# Editing a minibinder against a Bacillota HsdR N-terminal domain protein

The starting design is a 71-residue helical minibinder that rests its first and third helices against a type I restriction enzyme HsdR N-terminal domain-containing protein from Bacillota. Nothing here is measured: structures and binding outcomes alike are computational predictions.

Target sequence: NETGDIIDTLSGISLKDTPEERVRQRFIGILQTDYGYAKANIAREVPVQQGSKILLSTDEAEIRADIVVYANKKACLERDQGNILFVVECKKPTVTEGYTQLVSYINNTSAIGGVWTNGEGMYVYKKRNGGEIGLDEILTLPRY

Starting binder: QTAAEREARIDRVFDALDELDQGNEDAVEELKEIIRDSKSPEDKARLRRILQNYNPNDPAIQDLLRLLANQ

A model of the two together, with the target as the first chain:
């Protein structure tokens, strides 16, 4: 599906312009302008690992978190799953699924919570106390 | 101790990248020196990952990646 190119604001590379990519790029901007997270701490399309293995979907494709916000630049450059603050799941407009994916990303990393967005809605979650199954919705994403 | 020496080398890498962020081009030579001293496959893979995530489109970084691959 080629409708033109969009520029990844993190790396400057040219990407396919899709509705989901527009949501990802806009949210990367929001993280910086509205919440104060440093560009150097943000990564796009990060493979998720369990131990040393990259997790695969049932179709053998790499499972990737849409956006990851790391605690610092070193963690970001090393893709250190032990130093993630939170993850973001991006969907194209009108899609309402994705909670299970978000739970999986949080459970396989150090993230204490995450965000789901389709560009029209935004929901913020945190890990539940006393267990790792399911998430609690919270009112707002912390500012950095 | 080998683990401590490895982490000290990684600290030098991040210090050099911070110098590059500030426009100090002399940091490229420091990075070349670190690369030449990094012999194990594990050390080389870690450096490649850091450099690729830092700025893979920068010609100076591409030169460093080529140096790393050629030893």
């Amino acid at each position: 599906n080629e409708t033109g190119d969009i520029i990844d604001t993190l790396s400057g590379i040219s990407l396919k312009d899709t509705p989901e990519e527009r949501v990802r790029q806009r949210f990367i901007g929001i993280l910086q302008t509205d919440y104060g997270y440093a560009k150097a701490n943000i990564a796009r399309e990060v493979p998720v690992q369990q131990g040393s293995k990259i997790l695969l979907s049932t179709d053998e494709a790499e499972i990737r978190a849409d956006i990851v916000v790391y605690a610092n630049k070193k963690a970001c450059l090393e893709r250190d799953q032990g130093n993630i603050l939170f993850v973001v799941e991006c969907k194209k407009p009108t899609v309402t699924e994705g909670y299970t994916q978000l739970v999986s990303y949080i459970n396989n990393t150090s993230a204490i919570g995450g965000v789901w967005t389709n560009g029209e809605g935004m929901y913020v979650y945190k890990k539940r106390n006393g267990g790792e199954i399911g998430l609690d919705e919270i009112l707002t994403l912390p500012r950095y | 101790q080998t683990a401590a020496e490895r982490e000290a080398r990684i600290d030098r890498v991040f210090d050099a990248l911070d110098e590059l962020d500030q426009g100090n081009e002399d940091a490229v030579e420091e990075l070349k020196e670190i690369i030449r001293d990094s012999k194990s496959p594990e050390d080389k893979a870690r450096l490649r990952r850091i450099l690729q995530n830092y700025n893979p489109n920068d010609p100076a970084i591409q030169d460093l990646l080529r140096l790393l691959a050629n030893q």

Target residues are labelled as such throughout, and all others belong to the binder. On helix 1, D11 forms a salt bridge with target K74, while D18 and D21 pair with target K73. F14, I50 and Y54 gather around target L77. On helix 3, R46 pairs with target E78, and N53 hydrogen-bonds to target R79 and the backbone of target L77.

Each design edits the best one so far, called the incumbent.

## Design 1: D18S

Serine replaces the helix 1 aspartate that pairs with target K73. The predicted outcome for binding is a steep decline. No reliable bound arrangement emerges, which suggests that the starting interface leans on this charge pair.

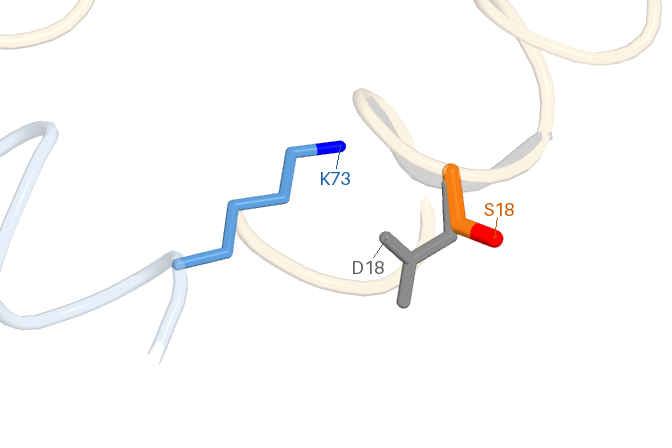
D18S overlaid on the earlier pose beside target K73, with the old side chain gray, the new one orange and target residues blue. Each close-up shows one of several predicted models, with close polar atoms joined by dashes; the description keeps to bonds found in a majority of the models.

## Design 2: F14V+D21E+L67V

F14 lies against target K74, L77 and E78, D21 pairs with target K73, and L67 on helix 4 makes no lasting contact. Under these edits, predicted affinity goes up, making this the incumbent.

V14 now meets target K73, K74 and L77, and I10 settles against target K74. E21 and V67 have no stable partners, and N53 loses its hydrogen bond to target R79. The smaller valine may let helix 1 seat better, though its effect is not isolated.

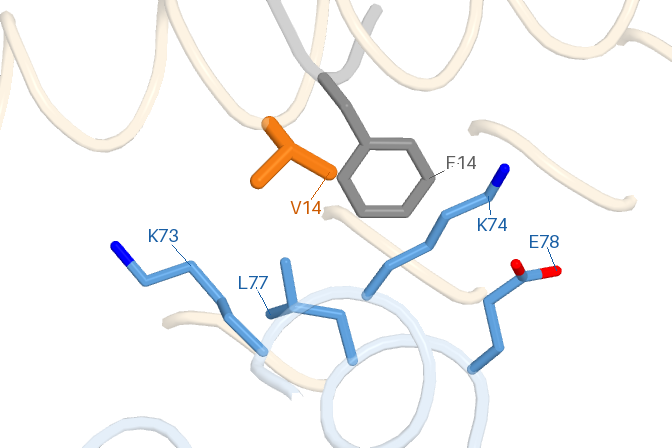
F14V with target K73, K74, L77 and E78.

## Design 3: N53E

N53 on helix 3 touches target L77 and R79 and hydrogen-bonds to the leucine's backbone. With N53E, the binder is predicted to grip far worse, and it finds no dependable position. Asparagine's amide can donate a hydrogen bond to a backbone carbonyl, whereas glutamate cannot, which may explain the loss.

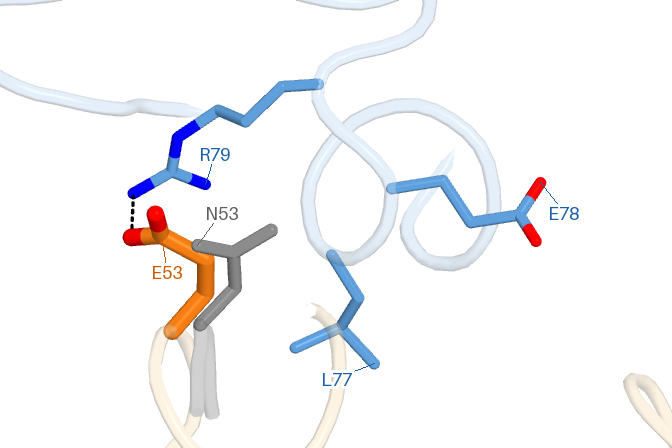
N53E with target L77, E78 and R79.

## Design 4: N53D

The same asparagine, bonded to the backbone of target L77, becomes the similarly sized aspartate. Modelled binding is severely impaired, again with no clear placement. Glutamate's extra length is therefore unlikely to be the whole problem: both acids lack the donor and put negative charge near target E78.

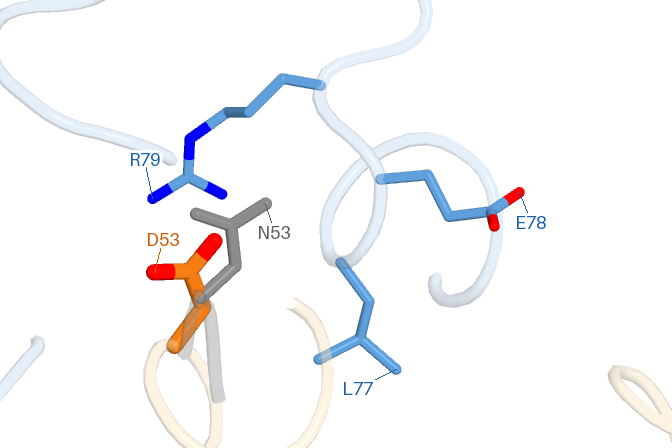
N53D with target L77, E78 and R79.

## Design 5: I10S+R49N+I50M

I10 rests on target K74. On helix 3, I50 sits against target L77 and E78, which R49 only grazes. After these edits, the binder is expected to bind much as before, so the incumbent stays.

M50 keeps isoleucine's partners, S10 hydrogen-bonds to target E78, and N53 regains its bond to target R79. These gains may offset the loss of R46's salt bridge and of V14's contact with target K73.

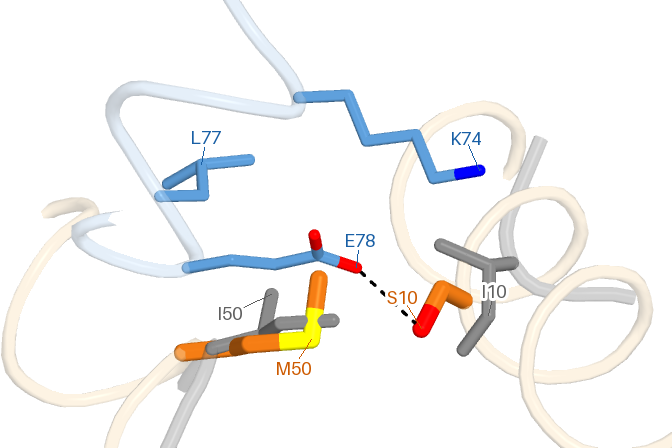
I50M and I10S with target K74, L77 and E78.

## Design 6: Y54A

Alanine replaces the helix 3 tyrosine that leans on target L77. The predicted outcome is an improvement, and Y54A is carried forward.

A54 hardly reaches the leucine, but E21 now pairs with target K73 and R49 lies against target E78. Removing the bulky ring plausibly lets the surrounding surfaces fit together better.

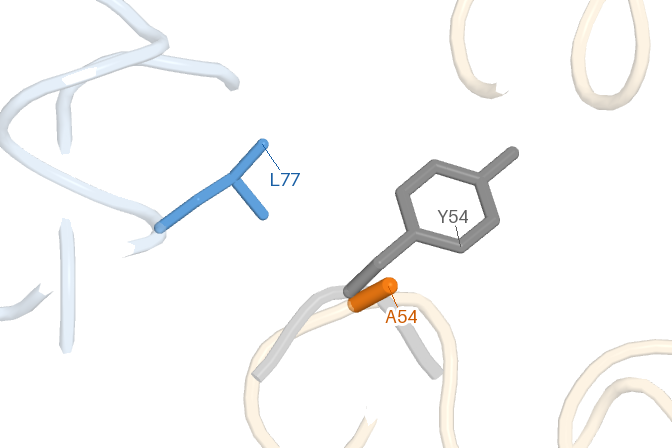
Y54A beside target L77.

## Design 7: D18S+D26A+N57Y

D18 touches and pairs with target K73, and D26 on helix 2 has no lasting contact. Loop residue N57 touches target I13 and hydrogen-bonds to the backbone of target G12. Under these edits, computed affinity rises, and all three join the incumbent.

S18 hydrogen-bonds to target K73, Y57 lies on target I13, and A26 stays unengaged. N55 gains packing and a backbone hydrogen bond at target S11, while R49 comes off target E78. D18S was very costly in the starting design, so the added loop contacts or the earlier edits probably compensate for it. No single edit can take the credit.

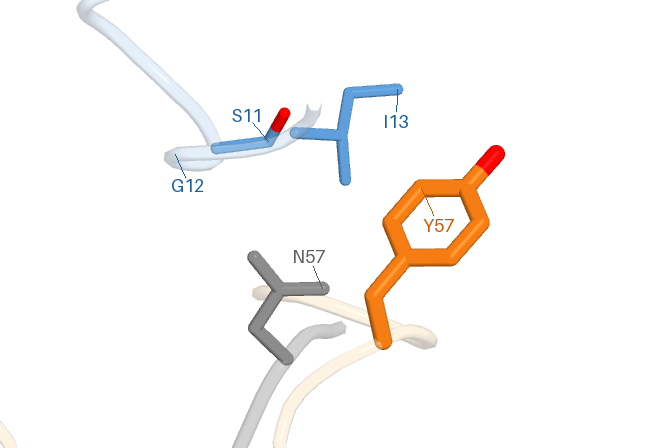
N57Y with target S11, G12 and I13.

## Design 8: E7W+I10S+S18A

On helix 1, E7 pairs with target K74, I10 rests against that lysine, and S18 bonds to target K73. With these edits, the modelled grip is worse.

The binder adopts a different pose, with W7 bonding to target Y37 and lying among target residues that include F86, I112 and P142. S10 only skims target K126, and A18 has no stable partner. Fewer lysine contacts and a large new hydrophobic group may together favor this other patch.

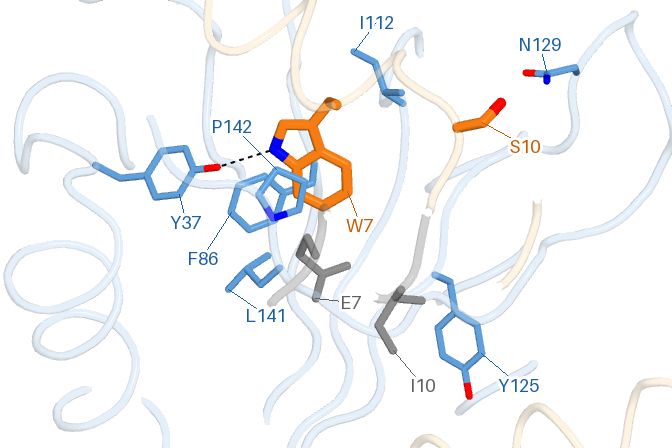
E7W and I10S, with the old binder overlaid on the new pose, near target Y37, F86, I112 and P142.

## Design 9: N70Q

N70 on helix 4 has no persistent target contact. Predicted binding under N70Q is preserved, and the edit is not kept. Q70 is equally unengaged. The salt bridge from E21 to target K73 disappears, suggesting that it contributes little here.

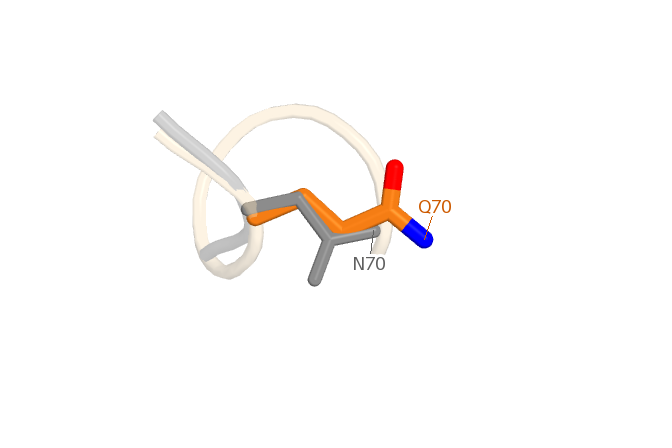
N70Q, with no target residue near enough to draw.

## Design 10: Y57I

Y57 lies in the loop against target I13. After Y57I, the binder is expected to bind about as before, and tyrosine stays.

I57 touches target G12 and I13, while P56 takes over from N55 against target S11, without the hydrogen bond. An aromatic ring appears unnecessary at position 57 if another hydrophobic side chain covers the spot.

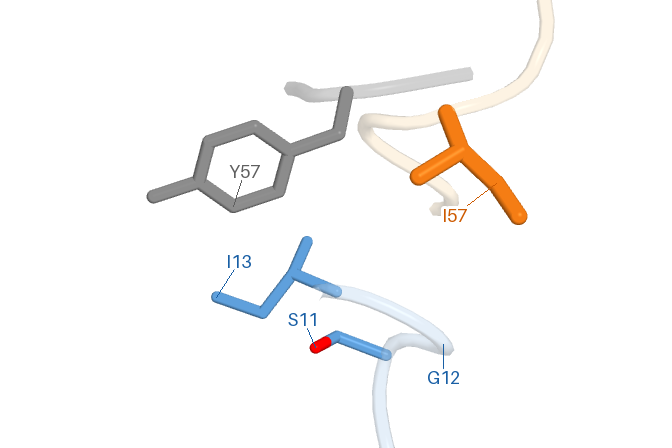
Y57I with target S11, G12 and I13.

## Design 11: P56K

Lysine replaces a loop proline that has no stable target contact in the incumbent. The computed outcome for binding is an improvement, and this becomes the incumbent. K56 makes no lasting contact either, so the contacts do not explain the gain.

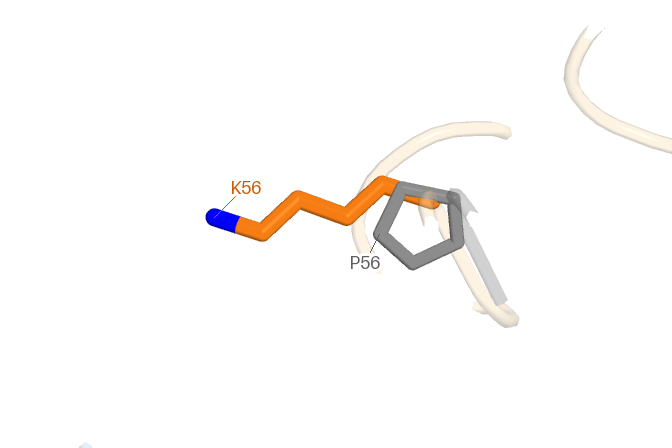
P56K, with no target residue near enough to draw.

## Design 12: R49M+N53Y+N55E

R49 grazes target L77, N53 bonds to that residue's backbone, and N55 bonds to the backbone of target S11. Under these edits, predicted affinity falls sharply.

The pose changes, with M49 and Y53 both meeting target I112 and P142, and E55 left without a partner. Removing two backbone-binding amides probably undermines the original site, while the added hydrophobic surface suits another.

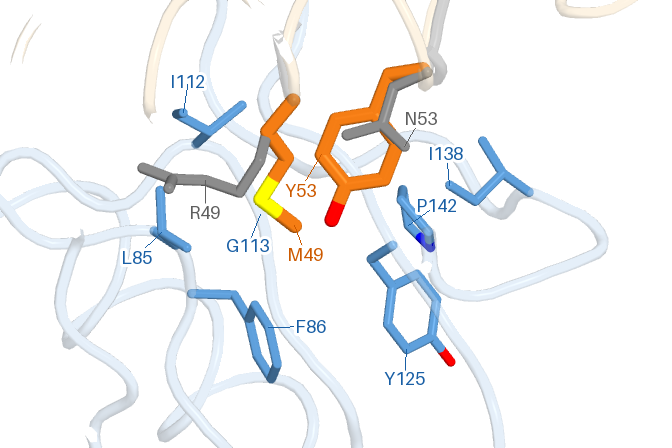
N53Y and R49M, with the old binder overlaid on the new pose, near target L85, F86, I112, I138 and P142.

## Design 13: V14Y

V14 nestles among target K73, K74 and L77. With V14Y, the binder is predicted to hold the target far less well.

Y14 gains a hydrogen bond to target E78, but E7 and I10 both lose hold of target K74. The large ring seems to disturb how helix 1 sits, costing more than the new bond returns.

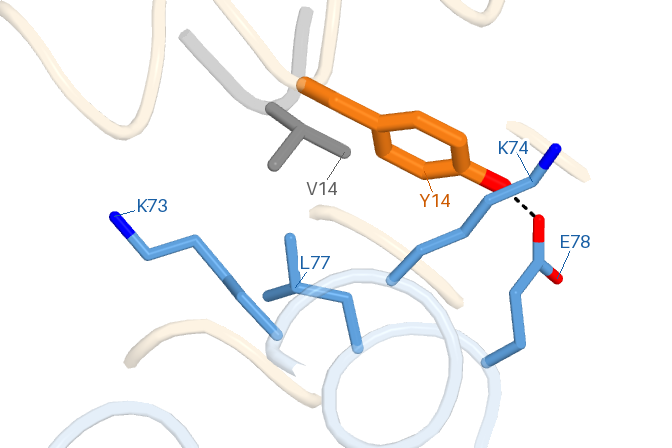
V14Y with target K73, K74, L77 and E78.

## Design 14: N53D

This edit returns in a binder with a reworked loop, where N53 still bonds to the backbone of target L77. Computed binding is greatly impaired, with no trustworthy bound arrangement. The added loop contacts apparently cannot make up for exchanging this amide for an acid.

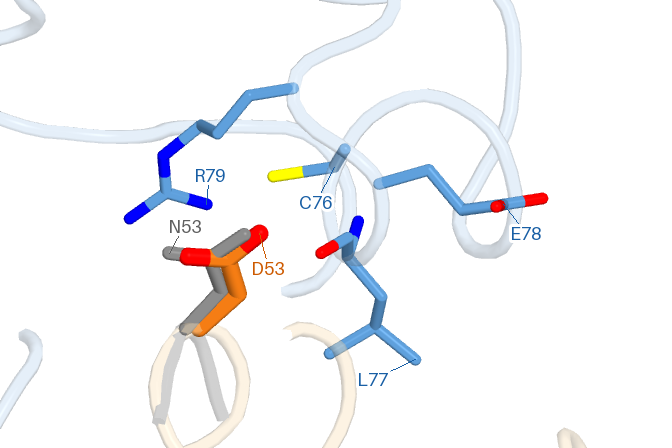
N53D overlaid on the earlier pose, with target C76, L77, E78 and R79.

## Design 15: D11E+V14W+I50Y

D11 pairs with target K74, while V14 and I50 both press on target L77. After these edits, the binder is expected to bind far more loosely, and its placement is uncertain. Two large rings probably crowd the centre of the interface, although the longer acid may also contribute.

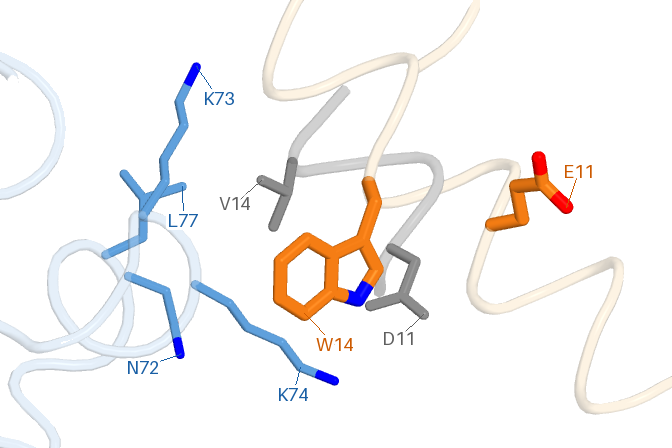
V14W and D11E overlaid on the earlier pose, with target N72, K73, K74 and L77.

## Design 16: R49A

Alanine replaces the helix 3 arginine that just brushes target L77. The predicted outcome is essentially no change, and the incumbent stands. A49 brushes the same residue, so the long charged side chain looks dispensable.

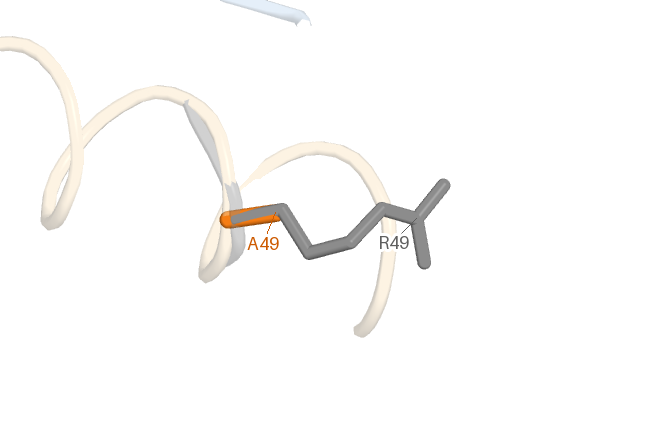
R49A, with no target residue near enough to draw.

## Design 17: V14H

The valine against target K73, K74 and L77 becomes histidine. Under V14H, modelled affinity drops steeply.

H14 hydrogen-bonds to target E78, and R49 bonds to that residue's backbone. However, I10 leaves target K74, and S18 and N55 lose their hydrogen bonds. Phenylalanine, tyrosine and histidine at position 14 all reach target E78 while I10 lacks its packing, suggesting that rings seat this helix less well.

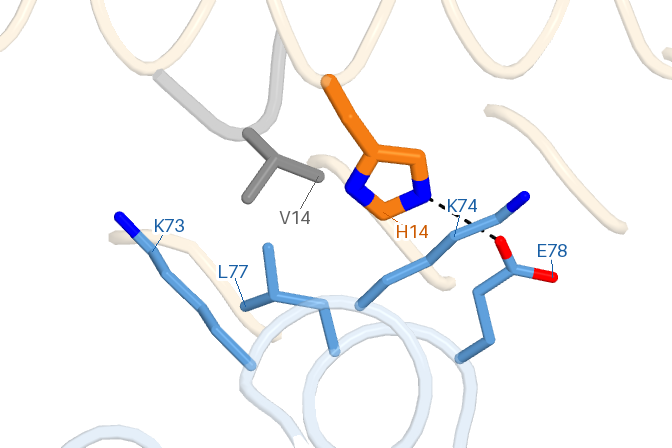
V14H with target K73, K74, L77 and E78.

## Design 18: E7D+I10Y+N55T

E7 and I10 hold target K74, and N55 bonds to the backbone of target S11. With these edits, the predicted grip is much weaker, and no convincing pose remains. The shorter acid may fall short, tyrosine may crowd the lysine, or threonine may miss the backbone, but these effects cannot be separated.

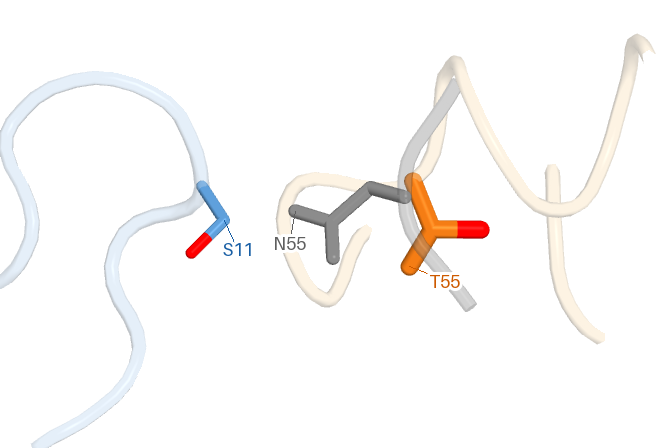
N55T beside target S11.

## Design 19: L17Q+R46E+I50N

L17 on helix 1 and I50 both touch target L77, while R46 pairs with target E78 close to target K74. Predicted binding under these edits is heavily impaired.

N50 still touches target L77, but Q17 and V14 lose it, and E46 faces the like charge of target E78. Weaker hydrophobic packing and charge repulsion probably both play a part.

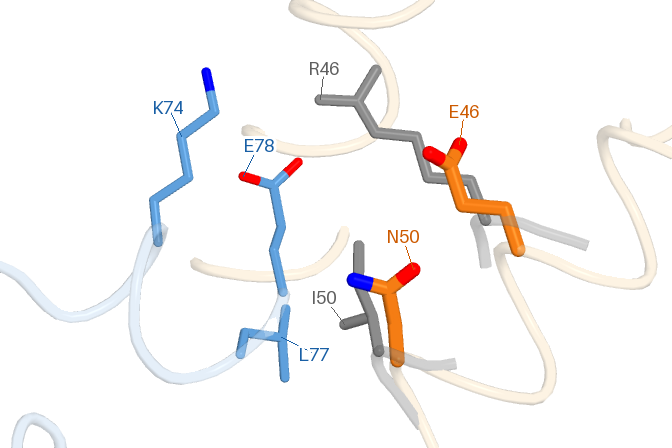
I50N and R46E with target K74, L77 and E78.

## The final design and what the target wants

The best overall is design 11, which carries F14V+D18S+D21E+D26A+Y54A+P56K+N57Y+L67V. It is predicted to bind far better than the start, and its interface is modelled with confidence.

Final binder: QTAAEREARIDRVVDALSELEQGNEAAVEELKEIIRDSKSPEDKARLRRILQNANKYDPAIQDLLRVLANQ

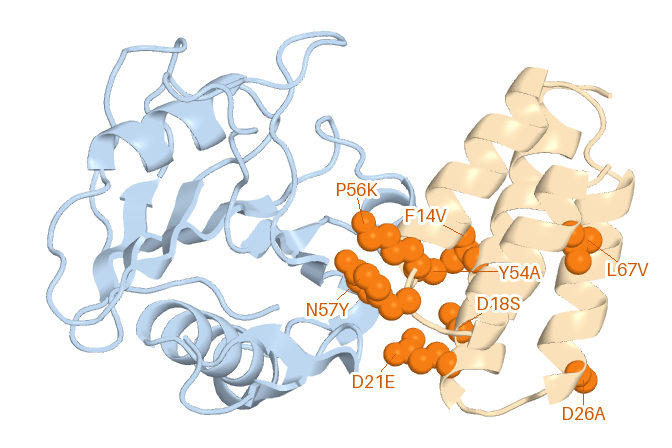
The final complex, with the target pale blue, the binder pale orange and side chains that differ from the start as orange spheres.

The predictions favor compact hydrophobic side chains around target L77, supplied by V14, L17 and I50, with alanine preferred to tyrosine at position 54. They also favor asparagine at 53, bonded to that leucine's backbone. Every design that replaces it fares far worse.

Around this centre, the favored arrangement gives target K74 two acids, E7 and D11, plus packing from I10. Target K73 gets a polar partner at 18, and target E78 gets R46, although one design loses that salt bridge at no net cost. In the loop, N55 bonds to the backbone of target S11, and either tyrosine or isoleucine at 57 covers target I13. Lysine is favored over proline at 56 for unclear reasons, while positions 49 and 70 look tolerant.

The predictions argue against acids at 53 and rings at 14, even rings that add a hydrogen bond. Less directly, the combined edits warn against polar residues at 17 and 50, an acid at 46, and swapping polar anchors for large hydrophobic groups that may draw the binder to another patch.